Reading the interface between a minibinder and a LytTR-domain protein

The target is an HTH LytTR-type domain-containing protein from Pseudomonas. The site on it consists of a strand and a nearby helix.

Target sequence: MRQRIATRVGRSLVVVETKDITHFSAEEKYVTAFTSKGQIHFEATLKDLEVEFAEEFVRIHRSHLVRRSLITGLRWKAYAVSIGLAGTSIRLPLSRNRASFIRELLNAAPANAQSIGMVSHIAEPSATSAQQHAAH

Starting binder, 77 residues: MENESKMNVLSFYFRLRPIMRKLMKLDPDIEFDMHKLPSGNFRLEINATEGGITVWRGNYSEIRKFLRRYLAEAEAA

The binder's first strand (residues 31 to 36) pairs through backbone hydrogen bonds with the target strand running from T72 to K77. The binder's second helix lies against that target strand and the target helix spanning A99 to N107. All structures and outcomes here are computed predictions, untested by experiment. Each trial swaps binder residues in the best design so far, the incumbent, and is compared with it.

What happens with F14->E and K25->G, both in the binder's second helix? Predicted binding is weaker, and the starting design stays. Binder F14 rests against target A99, S100 and R103, while binder K25 has no consistent partner. The variant cannot be placed reliably. Losing the aromatic ring is a plausible cause, but glycine may also loosen the helix.

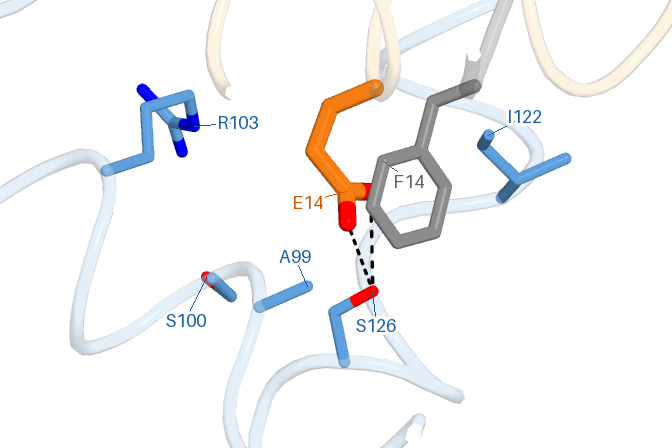
F14->E near target A99, S100 and R103, with the old side chain gray, the new one orange and target residues blue. Each close-up shows one of several predicted models, with close polar atoms joined by dashes; the description keeps to bonds found in a majority of the models.

How does V9->I, early in the same helix, fare? The calculation favors it, and it becomes the incumbent. Valine touches target I71, T72, G73 and L74, and isoleucine keeps all but L74. The binder shifts, bringing its L10 against target L106 and its M34 against target L74. The extra carbon may help by changing how the whole binder sits.

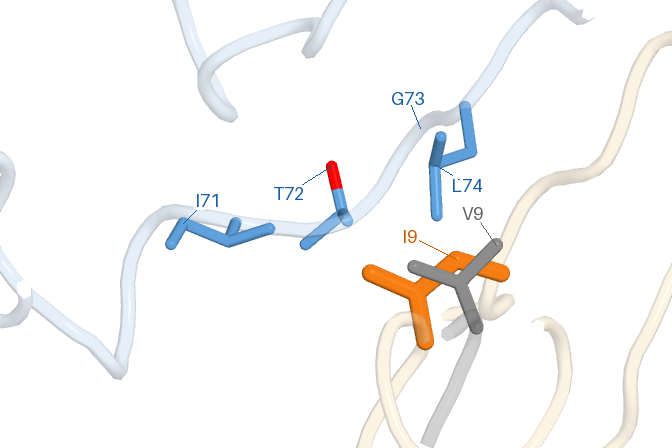
V9->I beside target I71, T72, G73 and L74.

What does L10->H do at the next helix position? Predicted binding is far weaker, so the swap is dropped. The leucine sits among target I71, I102 and L106, all hydrophobic. With histidine, no dependable bound arrangement emerges, probably because a flat, polar ring suits these neighbors poorly.

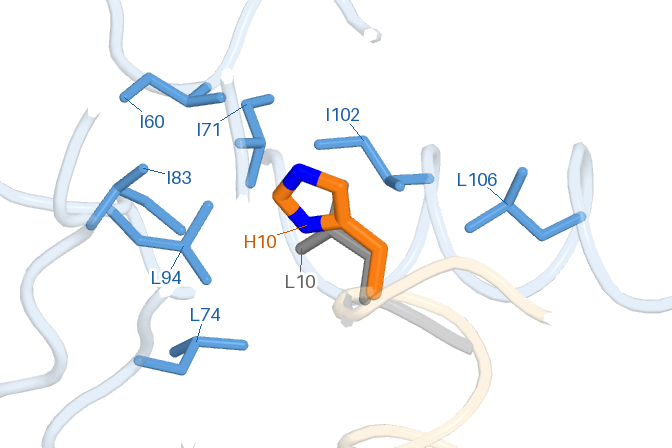
L10->H laid onto the earlier pose, among target residues including I71, I102 and L106.

What about I9->L in the helix with D33->S in the strand? The pair is strongly disfavored by the calculation, and the incumbent stands. Binder I9 lies against target I71, T72 and G73, and binder D33 against target R75, but the variant's placement is uncertain. Leucine branches farther from the backbone than isoleucine, and serine removes a negative charge beside an arginine. Either could be responsible.

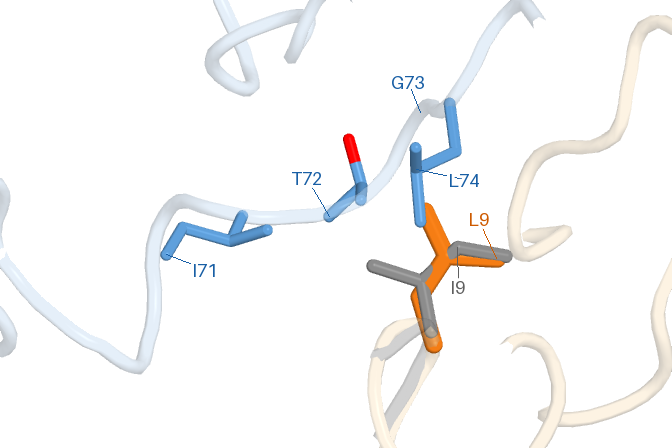
I9->L laid onto the earlier pose, beside target I71 to L74.

How do M24->R in the helix and E31->I in the strand compare? Predicted binding is stronger, and both are carried forward. Arginine keeps methionine's contact with target W76, reaches target A78 and hydrogen bonds to its backbone. Isoleucine gives up glutamate's salt bridge to target K77 but lies against both R75 and K77, whose long side chains offer nonpolar surface. The binder also shifts, with its L10 trading target L106 for L74 and R103. This trial cannot divide the credit between the swaps.

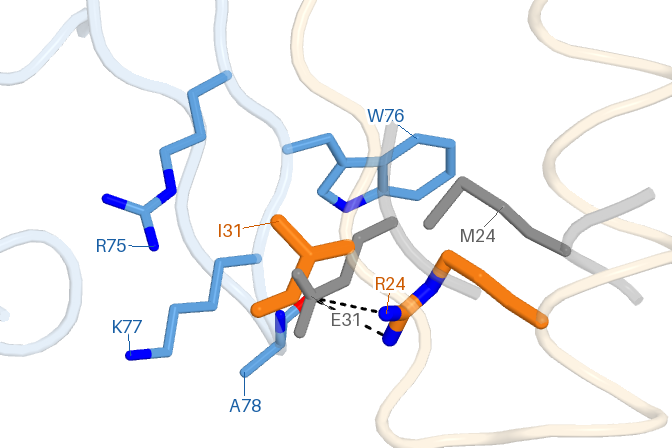
M24->R and E31->I with target R75, W76, K77 and A78.

What follows from I9->F and D33->H? Predicted binding falls sharply, and neither is kept. In the incumbent, I9 meets target I71 to G73, while D33 touches target R75 and forms a salt bridge with target R91. The variant has no trustworthy placement. Phenylalanine may be too bulky at position 9, and histidine cannot supply the negative charge at 33.

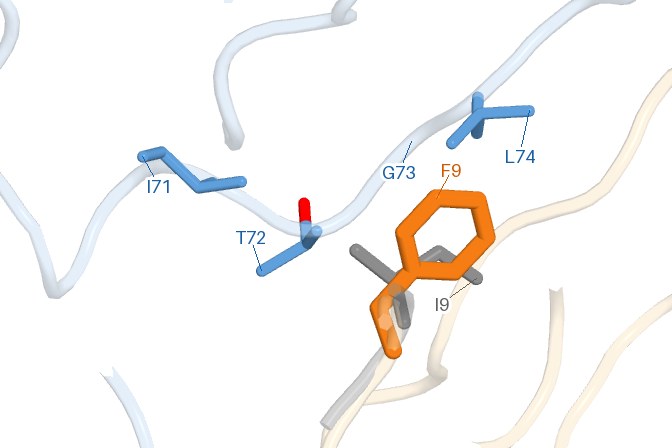
I9->F laid onto the earlier pose, beside target I71 to L74.

How does the helix respond to L10->E with F14->W? The calculation strongly disfavors this variant, leaving the incumbent in place. Binder L10 contacts target L74, I102 and R103, and binder F14 covers target A99, S100 and R103. The new contacts cannot be read with confidence. Burying a charge among hydrophobic residues is usually costly, and the larger tryptophan ring may add crowding.

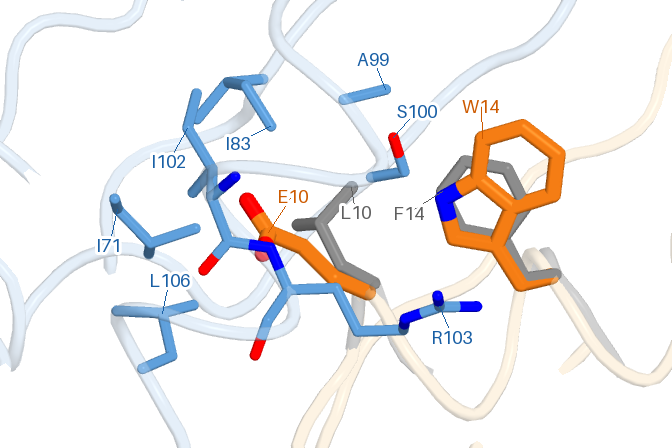
L10->E and F14->W laid onto the earlier pose, near target A99, S100, I102 and R103.

What comes of R17->K in the helix and H35->Q in the strand? Together they strengthen predicted binding and make a new incumbent. Lysine touches target W76 as arginine does. Histidine rests on target G73, whereas glutamine hydrogen bonds to target T72, including its backbone. Binder S11 also gains a hydrogen bond to target R103, although binder R15 now brings a like charge near that residue. The new hydrogen bonds are a plausible explanation, but neither swap is tested alone.

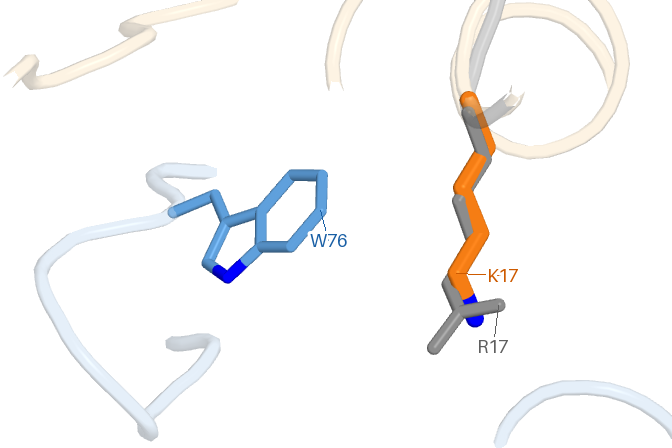
R17->K beside target W76.

Does Q35->E in the strand change anything? Predicted binding is about the same, so the incumbent keeps glutamine. Glutamate only grazes target T72 and G73, and the hydrogen bonds to T72 disappear, as does the one from binder S11 to target R103. The contacts do not explain the tie, which cautions against crediting those bonds for the previous gain.

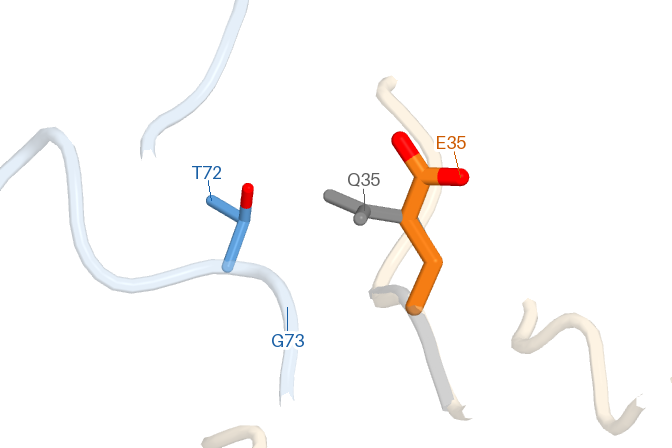
Q35->E beside target T72 and G73.

What about the neighboring strand swaps D33->E and M34->I? They are disfavored by the calculation and set aside. Locally little changes: glutamate keeps the contact with target R75 and the salt bridge to R91, and isoleucine keeps the backbone hydrogen bond and packing with target L74. The binder moves, however. Its N8 loses a hydrogen bond to target N107, and its L10 leaves target L74 and A99, so the cost may arise away from the swaps.

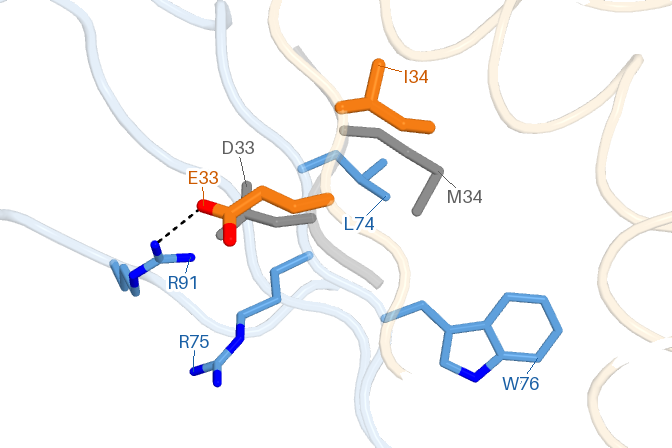
D33->E and M34->I with target L74, R75, W76 and R91.

How do L10->K in the helix and I31->Y in the strand fare? Predicted binding is much weaker, and the incumbent remains. Binder L10 nestles among target L74, A99, I102 and R103, and binder I31 lies along target R75 and K77. The variant finds no convincing position. Lysine is the likelier culprit, given the result with histidine at position 10, though tyrosine may contribute.

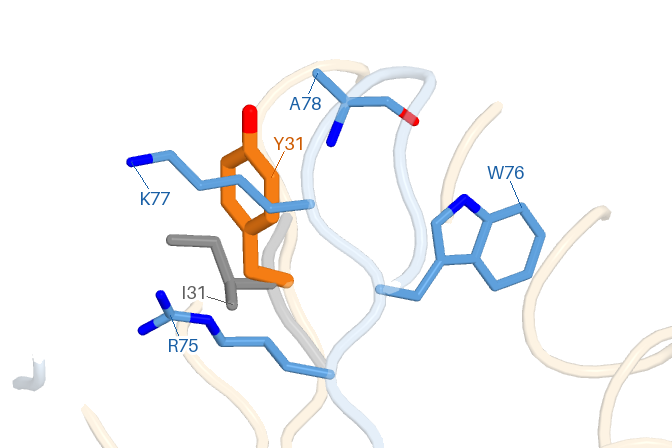
I31->Y laid onto the earlier pose, near target R75 to A78.

What if two methionines change, M20->Q in the helix and M34->Q in the strand? Predicted binding weakens, so both methionines stay. Position 20 still touches target W76. Position 34 retains its backbone hydrogen bond to target L74 but stops packing against it, and binder L10 also loses L74 as the binder shifts. A polar amide is probably a poorer cover for this target leucine.

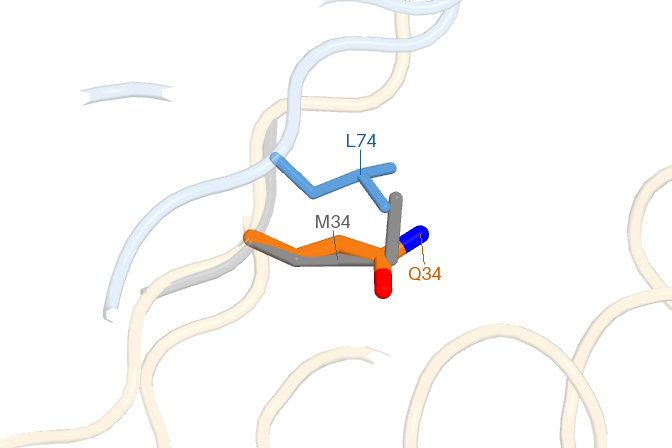
M34->Q beside target L74, with the old binder laid onto the new pose.

What does the helix swap R24->A do alone? The calculation disfavors it, and arginine is retained. Alanine still touches target W76 but loses both the packing and the hydrogen bond with target A78. Other contacts rearrange too, yet the result suggests that arginine's reach to this loop is useful.

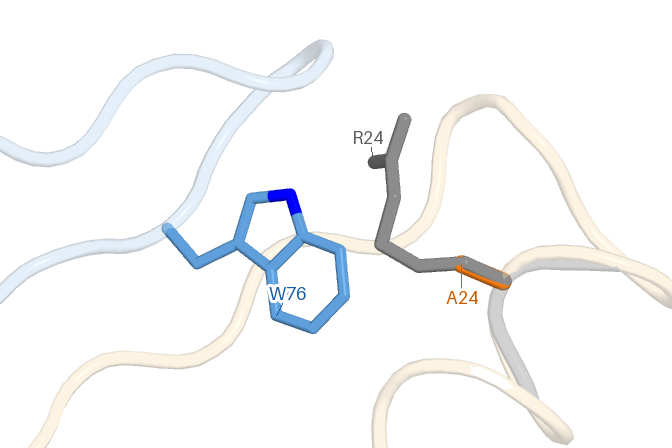
R24->A beside target W76, with the old binder laid onto the new pose.

How does the strand take D33->W with M34->R? Predicted binding is far weaker, and both are discarded. The swaps remove the acid that pairs with target R91 and put a positive charge where methionine covers target L74. Either could hurt, especially near target R75 and R91, but the modelled complex is too uncertain to show how.

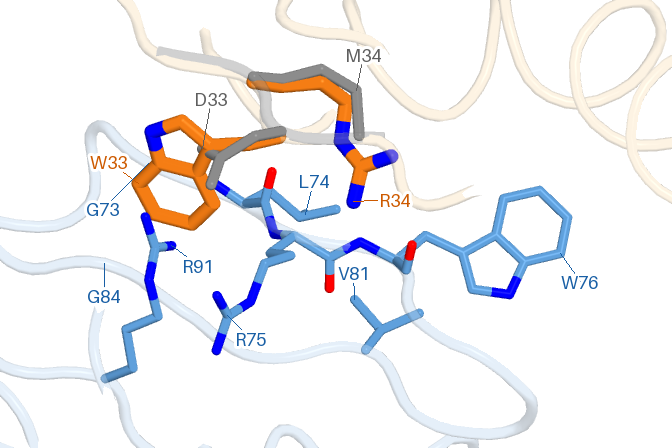
D33->W and M34->R laid onto the earlier pose, near target L74, R75, W76 and R91.

What is the effect of F14->Y in the helix? It is disfavored by the calculation, so phenylalanine stays. Tyrosine keeps target A99 and R103 but loses S100, and binder L10 loses target A99. The added hydroxyl may keep the ring from settling as closely against the target helix.

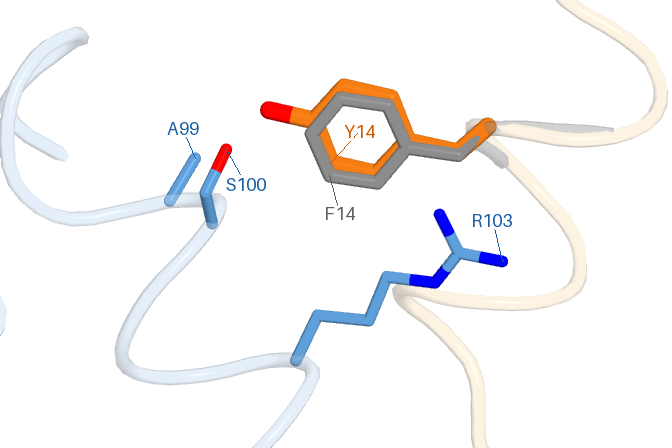
F14->Y against target A99, S100 and R103.

What happens with N8->V, in the loop before the helix, and R21->K within the helix? Predicted binding drops steeply, and the incumbent holds. Binder N8 touches target L106 and hydrogen bonds to N107, whereas binder R21 only brushes target W76. The variant has no reliable placement. Suspicion falls on valine, whose side chain cannot hydrogen bond, though the swaps are not separated.

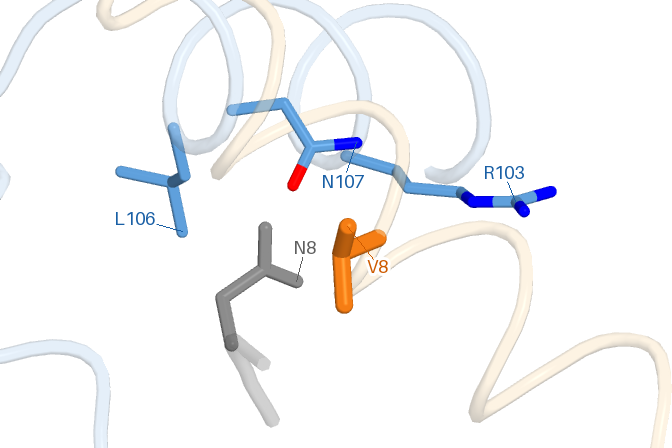
N8->V laid onto the earlier pose, near target R103, L106 and N107.

How do N8->Q in the loop and Y13->W in the helix compare? The calculation strongly disfavors them, and neither is adopted. Binder N8 meets target L106 and N107, and binder Y13 lies against target L74 and W76. Where their replacements sit is unresolved. Both keep similar chemistry while growing larger, so either may exceed the space available.

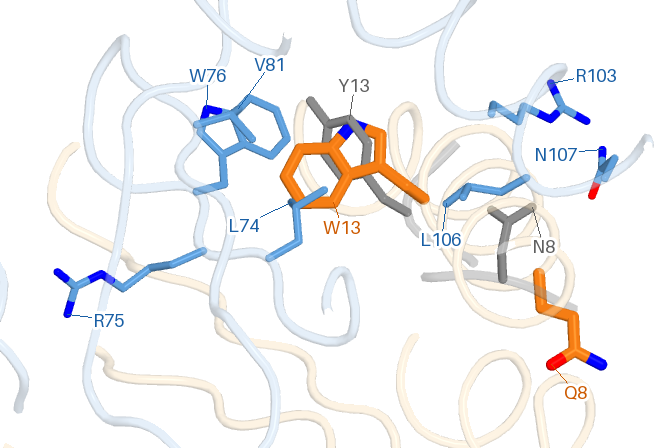
N8->Q and Y13->W laid onto the earlier pose, near target L74, W76, L106 and N107.

The best design overall carries V9->I, R17->K, M24->R, E31->I and H35->Q. Its predicted binding is far stronger than that of the start, and its interface is modelled with confidence.

Final sequence: MENESKMNILSFYFRLKPIMRKLRKLDPDIIFDMQKLPSGNFRLEINATEGGITVWRGNYSEIRKFLRRYLAEAEAA

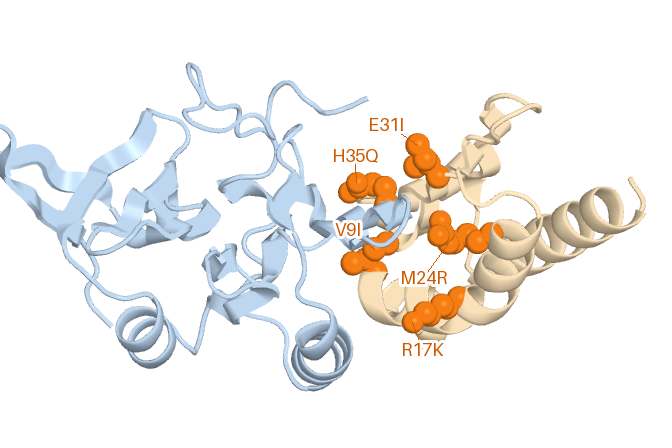
The whole final complex, with the target pale blue, the binder pale orange and side chains that differ from the start as orange spheres.

The predictions favor a binder that pairs a strand with the backbone of target T72, L74 and W76 and covers the adjoining surface with a closely fitting helix. On the binder helix, they favor isoleucine at 9, leucine at 10, phenylalanine at 14 and arginine at 24, which reaches the target loop. Asparagine at 8 and tyrosine at 13 appear worth keeping, although they are changed only in paired swaps.

On the binder strand, the favored design has isoleucine at 31, aspartate at 33 facing the target's arginines, and methionine at 34 over target L74, again on evidence from paired swaps. Position 35 accepts glutamine or glutamate about equally. The predictions argue against polar or charged residues at binder positions 10 and 34, against removing the acid at 33 or trimming 24 to alanine, and against assuming that a similar side chain will serve at 8, 9, 13 or 14.